A binder for this site on a bacterial glutathione peroxidase faces a mixed surface, built mostly from loops. Exposed aromatic and aliphatic side chains lie among lysines, glutamines and glycines, so the problem is to cover the greasy parts without stranding polar groups away from water. None of the binders here has been made or assayed, and all structures and binding effects are predictions.

Target sequence: MSIYDFEVARTNGDKYSLSEYKGKAILIVNTASECGFTPQFEGLEKLYQEYKDKGFVVLGFPCNQFGNQEPGDSNEAYQNCKLNYGVTFPMHEKIKVNGPEQHPLYDYLTTAKKGILNGKIKWNFTKFLINKDGDVVNRYSPQKSPDQLRNDIEELL

Starting minibinder, 90 residues: MKKHKVLEFTQEEMENMSKKELYELAKKYLEEYEELIIIVHEDGGDTTLIFYLENGEVYVIIKYAGQPNQHPLWKITKDGIDLVYSYYEQ

A model of the two together, with the target as the first chain:
Amino acid sequence: MSIYDFEVARTNGDKYSLSEYKGKAILIVNTASECGFTPQFEGLEKLYQEYKDKGFVVLGFPCNQFGNQEPGDSNEAYQNCKLNYGVTFPMHEKIKVNGPEQHPLYDYLTTAKKGILNGKIKWNFTKFLINKDGDVVNRYSPQKSPDQLRNDIEELL
Amino acid sequence: MKKHKVLEFTQEEMENMSKKELYELAKKYLEEYEELIIIVHEDGGDTTLIFYLENGEVYVIIKYAGQPNQHPLWKITKDGIDLVYSYYEQ
């Protein structure tokens, strides 16, 4: 099983396969538009703009499991990101990242890379880096800023 | 009684600790201390774990560098770690 076996839904509900990103490095992030880490949206957009033409994409997944910091529906989450932070990288339908309704992508990601206590997602803005072959190569705790990812991303391009 | 123990681990040391080992470590120190504080030195900043006992159960508060006011609360057993709250009372 690889990252390319998973289907996700865009904000409007349109489903697609992550196989569309074959050959690209991918940064996957669970997000919240009302979190203390929301300035990271600007940093994520900077990374996307800087590297998108070199085979890089950022995929944002809104999630309301931490601190009730994404209370709106998927469209409201998307509009907040776009209006407040100028986000242009793909944003998706709100998902669950832990628990019995966990999205299968996150079961795969958290099994591939565990955090400091266990594999579960523990807060907003947890990040997973995937290489151009679809392997999960890194996981980053929420406080790791987008700026600090540049060297790891460049090594994959 | 305001008595705590502080330990410091690298990210790798913490990631290599089993669920059972972490539980037993916390139980050991919480027999003598009101809180066990583990500072984990992660890439990008420290994560502070604050362990305490309540009604015989071990709980941990996770504090990320730069995250104000709201922190996850988790319950630890020898079999695993499960989310209790996404945040505390305001």
């Amino acid at each position: 099983m690889s990252i390319y076996d998973f289907e996700v839904a865009r904000t409007n509900g349109d489903k697609y396969s992550l196989s569309e990103y074959k050959g690209k490095a991918i940064l996957i992030v669970n997000t919240a538009s009302e979190c203390g880490f929301t300035p990271q949206f600007e940093g994520l957009e900077k990374l996307y703009q800087e590297y998108k033409d070199k085979g890089f994409v950022v995929l944002g997944f809104p999630c309301n499991q931490f601190g009730n910091q994404e209370p709106g529906d998927s469209n409201e989450a998307y509009q907040n990101c776009k209006l407040n932070y100028g986000v242009t990288f793909p944003m998706h339908e709100k998902i669950k990242v832990n628990g019995p309704e966990q999205h299968p992508l996150y079961d795969y990601l958290t099994t591939a890379k565990k955090g400091i206590l266990n594999g579960k997602i523990k807060w907003n803005f947890t990040k997973f880096l995937i290489n151009k072959d679809g392997d999960v190569v890194n996981r980053y705790s929420p406080q790791k800023s987008p700026d600090q990812l540049r060297n790891d991303i460049e090594e994959l391009l | 009684m305001k008595k705590h123990k502080v330990l410091e681990f690298t990210q790798e040391e913490m990631e290599n600790m089993s669920k059972k080992e972490l539980y037993e470590l916390a139980k050991k120190y919480l027999e003598e201390y009101e809180e066990l504080i583990i500072i984990v030195h992660e890439d990008g900043g420290d994560t502070t774990l604050i362990f305490y006992l309540e009604n015989g159960e071990v709980y941990v508060i996770i504090k990320y560098a730069g995250q104000p006011n709201q922190h996850p609360l988790w319950k630890i057993t020898k079999d695993g770690i499960d989310l209790v709250y996404s945040y505390y009372e305001q």

## Variant 1: K19L

Lys19, in the binder's second helix, makes no lasting contact with the target. What does leucine do in its place?

Result: K19L is computed to be favorable and is carried forward. Leu19 grazes target Leu117 and Asn118, while binder Gln67 loses its hydrogen bond to target Trp123. A nonpolar side chain may be a better neighbor for the target's leucine, though such light contact explains little.

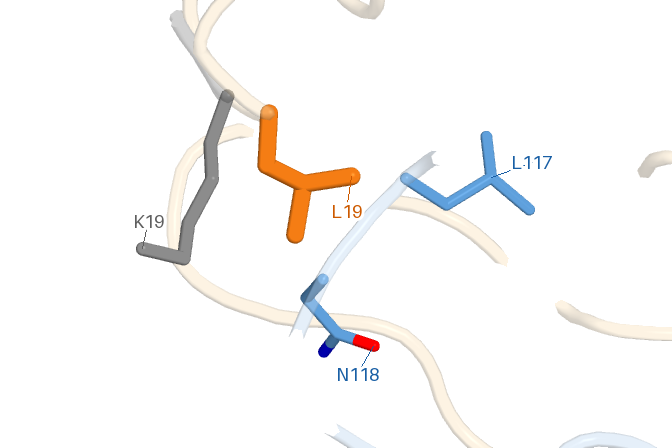
K19L near target Leu117 and Asn118, with the old side chain gray, the new one orange and target residues blue. Throughout, dashed lines are the polar contacts of just the one model drawn; only those that persist from model to model count as bonds in the text.

## Variant 2: L83Y

On the binder's sixth strand, Leu83 only just reaches target Gln65 and Phe66. How does tyrosine compare?

Result: The change is computed to be favorable, and it joins the best design so far. Tyr83 rests against target Phe66 and hydrogen-bonds to the backbone of Gly67. Binder Trp74 also meets that phenylalanine, and binder Gln67 regains its bond to target Trp123. The ring probably helps gather an aromatic cluster across the interface.

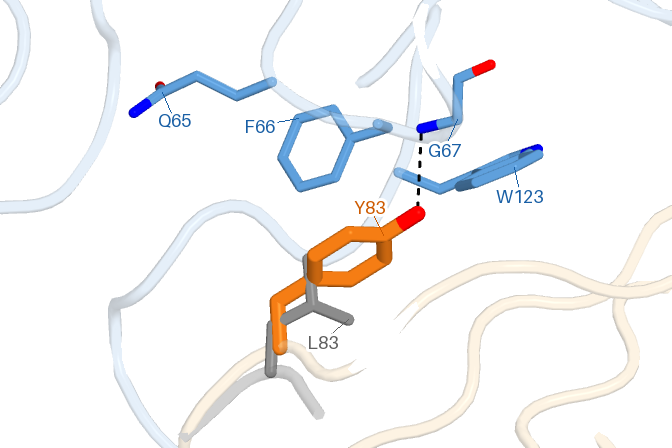
L83Y with target Gln65, Phe66, Gly67 and Trp123.

## Variant 3: E15T and G66W

Binder Glu15, in the first helix, lies against target Ile116, and binder Gly66, in a loop, brushes target Phe37. What follows when they become threonine and tryptophan?

Result: Together they are computed to be strongly unfavorable, and both are dropped. Thr15 shifts to target Lys114, while Trp66 contacts target Phe37, Gln40 and Gln143. Binder Glu42 also leaves target Ile116. Uncovering that isoleucine or straining the loop could outweigh the added contacts, but neither mutation can be blamed separately.

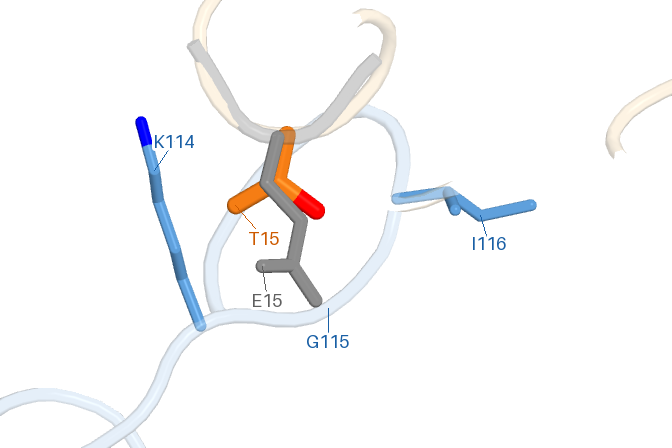
E15T beside target Lys114, Gly115 and Ile116.

## Variant 4: W74E

Trp74, on the binder's fifth strand, touches target Phe66, Ile121 and Lys122. How does glutamate fare beside that lysine?

Result: W74E is computed to be unfavorable, so tryptophan stays. Glu74 forms a salt bridge with target Lys122 but gives up the two nonpolar partners. An ion pair competing with water probably cannot repay the loss of a broad ring.

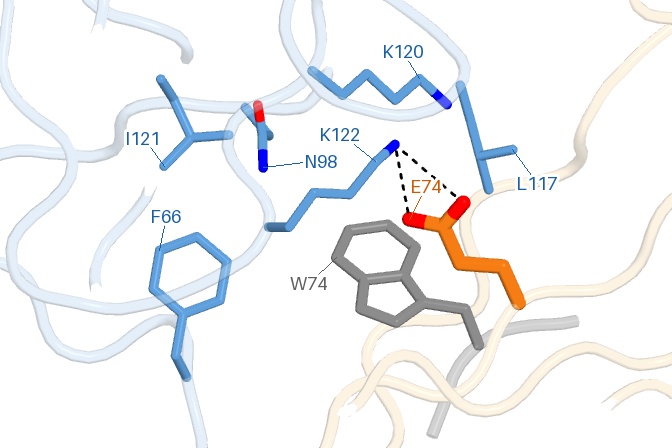
W74E among target Phe66, Asn98, Leu117, Lys120, Ile121 and Lys122.

## Variant 5: A65T and S86V

The binder's loop residue Ala65 sits against target Gln143, and its sixth-strand Ser86 against target Trp123. What is the effect of branching both side chains?

Result: This pair is computed to be favorable, and both are kept. Val86 covers target Gly67 as well as Trp123, whereas Thr65 only skims target Phe37 and Gln143. Binder Asp46 gains a backbone hydrogen bond to that glutamine. Valine suits strands and offers a greasy surface to an indole ring, a plausible reason, although its share is not isolated.

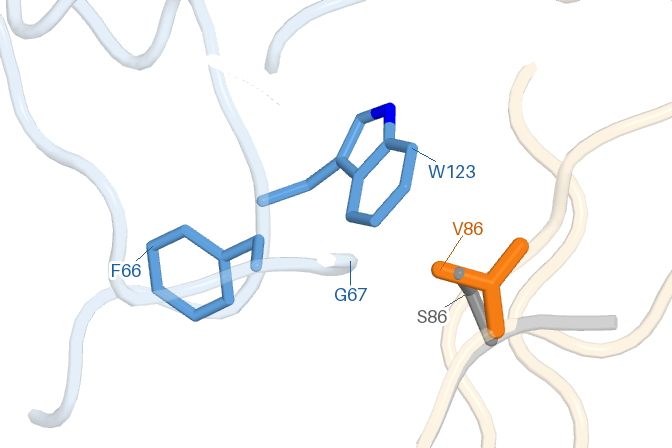
S86V with target Phe66, Gly67 and Trp123.

## Variant 6: Q67V and P68Y

In a binder loop, Gln67 contacts target Phe37 and Trp123, hydrogen-bonding to the latter, and Pro68 meets target Gly36. What happens with valine and tyrosine here?

Result: The variant is computed to be unfavorable and is set aside. Val67 retains only target Phe37, and Tyr68 finds no stable partner. The cost may come from releasing target Trp123, from losing proline's contact and rigidity, or from both.

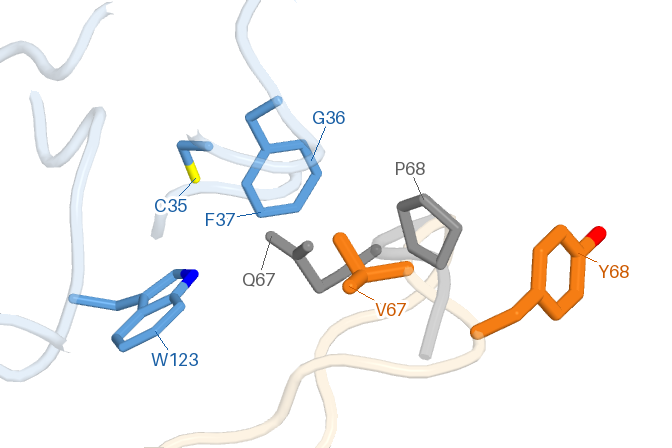
Q67V and P68Y near target Cys35, Gly36, Phe37 and Trp123.

## Variant 7: L22V and L73V

Binder Leu22, in the second helix, lightly touches target Leu117, while binder Leu73, on the fifth strand, has no regular target contact. Does shortening both to valine matter?

Result: The two are computed to be favorable together and enter the best design so far. Val22 settles against target Leu117, and Val73 remains out of contact. Binder Ile81 gains packing with target Lys122, while binder Leu19 loses target Asn118. Smaller side chains may let the helix seat better, but an effect of either mutation within the binder's fold is also possible.

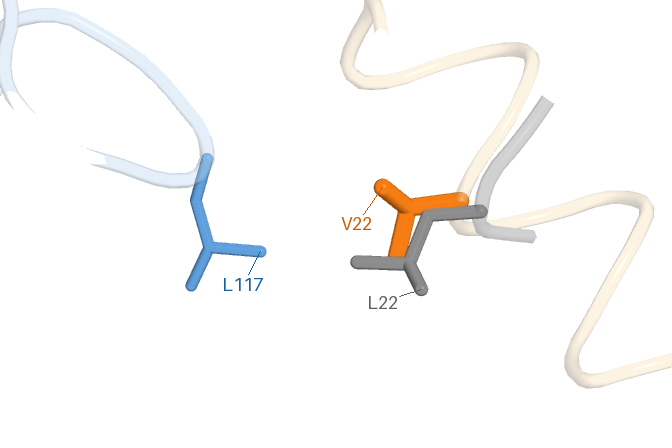
L22V next to target Leu117.

## Variant 8: Y83F

Binder Tyr83 lies on target Phe66 and hydrogen-bonds to the Gly67 backbone. What does removing its hydroxyl do?

Result: Y83F is computed to be about neutral, and tyrosine is retained. Phe83 contacts both target residues without the hydrogen bond. This suggests that the ring supplies most of the advantage over leucine.

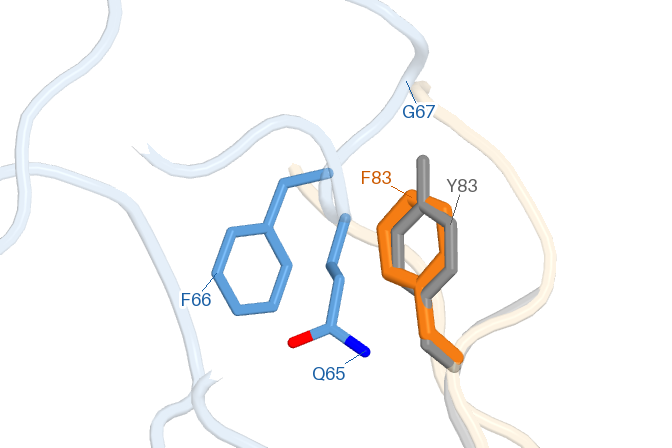
Y83F with target Gln65, Phe66 and Gly67.

## Variant 9: E42R and D82F

Glu42, on the binder's second strand, touches target Ile116 and hydrogen-bonds to Ser141. Asp82, on its sixth strand, makes a salt bridge with target Lys120. How does the design respond to arginine and phenylalanine?

Result: Replacing both acids is computed to be unfavorable, so they remain. Arg42 keeps the isoleucine contact but loses the hydrogen bond, and Phe82 hardly reaches the lysine. Either loss could matter, as could a more positive binder facing a lysine-rich surface.

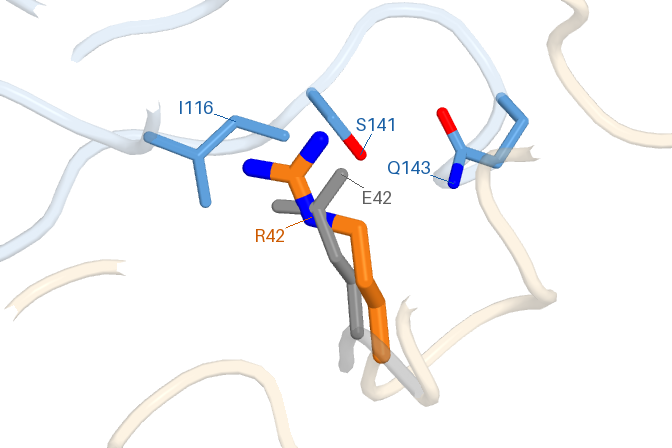
E42R near target Ile116, Ser141 and Gln143.

## Variant 10: Y88W

Binder Tyr88, on the sixth strand, makes glancing contact with target Gly67 and Gln69. What does a larger ring bring?

Result: Essentially no change is computed, and Tyr88 stays. Trp88 has no persistent target contact, so this position appears peripheral.

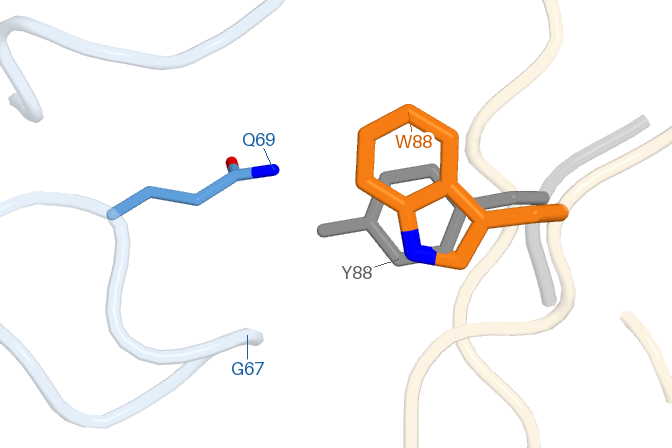
Y88W with target Gly67 and Gln69.

## Variant 11: E15N

Binder Glu15 now rests on target Gly115 and Ile116. How does the shorter, uncharged asparagine perform?

Result: The mutation is computed to be roughly neutral and is not adopted. Asn15 only brushes those residues, and a few packing contacts elsewhere lapse. Glutamate therefore seems dispensable, which hints that its removal alone does not explain variant 3.

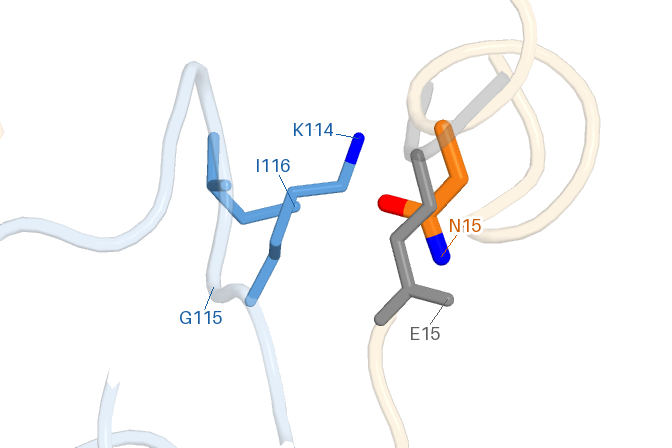
E15N beside target Lys114, Gly115 and Ile116.

## Variant 12: T47H

Thr47, on the binder's third strand, hydrogen-bonds to target Gln143. What if histidine takes its place?

Result: T47H is computed to be unfavorable, leaving threonine in place. His47 keeps the bond and presses against target Ile116 and Gln143, and new hydrogen bonds form nearby. However, binder Glu15, Val40 and Glu42 all lose that isoleucine. The bulkier ring probably displaces packing worth more than it adds.

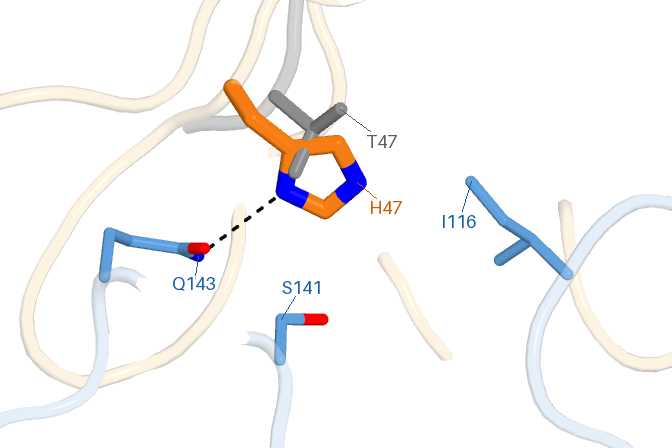
T47H with target Ile116, Ser141 and Gln143.

## Variant 13: Y64Q

From the binder's fourth strand, Tyr64 contacts target Phe37, Trp123, Ser141, Pro142 and Gln143. How does glutamine fit there?

Result: It is computed to be unfavorable, and Tyr64 is kept. Gln64 reaches only target Pro142 and Gln143. A flexible amide apparently cannot replace a ring that spans from these residues to the two aromatics.

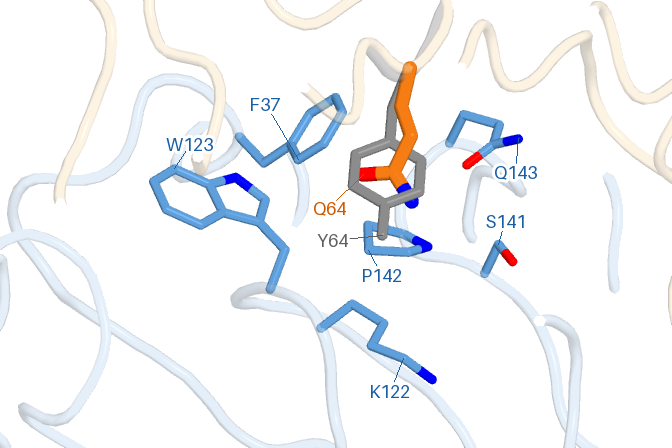
Y64Q among target Phe37, Lys122, Trp123, Ser141, Pro142 and Gln143.

## Variant 14: L19E and G44E

Binder Leu19 now lies against target Leu117, and the binder's loop residue Gly44 skims target Gln143, Lys144 and Gln148. What comes of glutamate at both positions?

Result: The combination is computed to be strongly unfavorable and is discarded. Glu19 leaves the leucine to hydrogen-bond with target Asn118, and Glu44 bonds to target Gln148. Binder Asp43 no longer packs against target Lys144. Lost hydrophobic contact and lost glycine flexibility are both plausible causes, and this variant cannot separate them.

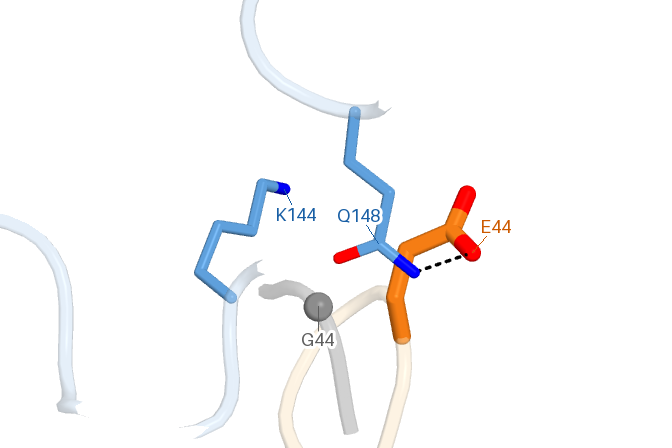
G44E near target Lys144 and Gln148.

## Variant 15: M14F

Met14, in the binder's first helix, sits on target Ile116. Does phenylalanine make a difference?

Result: M14F is computed to be about neutral, so methionine remains. Phe14 reaches both target Ile116 and Leu117, but binder Glu15 loses the first and binder Leu49 the second. The gains and losses may simply cancel.

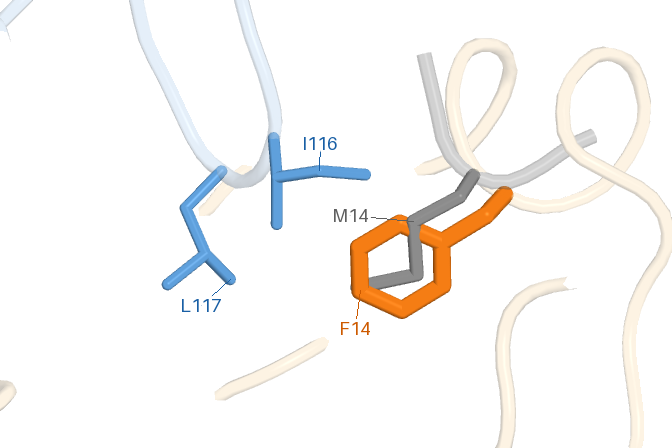
M14F with target Ile116 and Leu117.

## The final design

The best design overall is variant 7, which carries K19L, L22V, A65T, L73V, L83Y and S86V. It is computed to be far more favorable than the start, and its interface is predicted with confidence.

Final sequence: MKKHKVLEFTQEEMENMSLKEVYELAKKYLEEYEELIIIVHEDGGDTTLIFYLENGEVYVIIKYTGQPNQHPVWKITKDGIDYVYVYYEQ

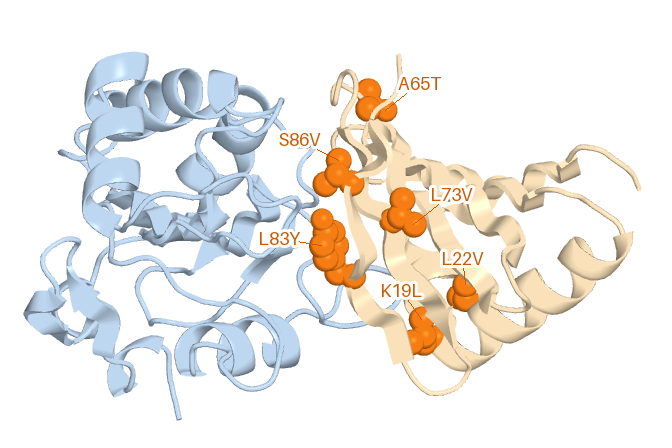
The final complex, with the target pale blue, the binder pale orange and side chains that differ from the start as orange spheres.

The predictions favor aromatic rings facing the target's aromatics: binder Tyr64 against Phe37 and Trp123, and binder Trp74 with either tyrosine or phenylalanine at 83 against Phe66. They also favor nonpolar cover for target Ile116 and Leu117, supplied by binder Met14, Leu19, Val22, Val40 and Leu49. Binder Val86 adds similar cover on target Trp123, though the evidence for positions 22 and 86 comes from paired mutations.

Around this packing, the favored design keeps well-matched polar groups. Binder Thr47 pairs with target Gln143 and, on evidence from double mutations, binder Glu42, Gln67 and Asp82 seem worth keeping opposite target Ser141, Trp123 and Lys120. Binder positions 14, 15 and 88 tolerate the single changes tried.

The predictions argue against trading the rings at binder positions 64 and 74 for polar side chains, or crowding position 47. They also suggest caution with charge at 19 and with replacing the binder's loop glycines at 44 and 66. On this surface, an added hydrogen bond or salt bridge is not expected to make up for lost hydrophobic packing.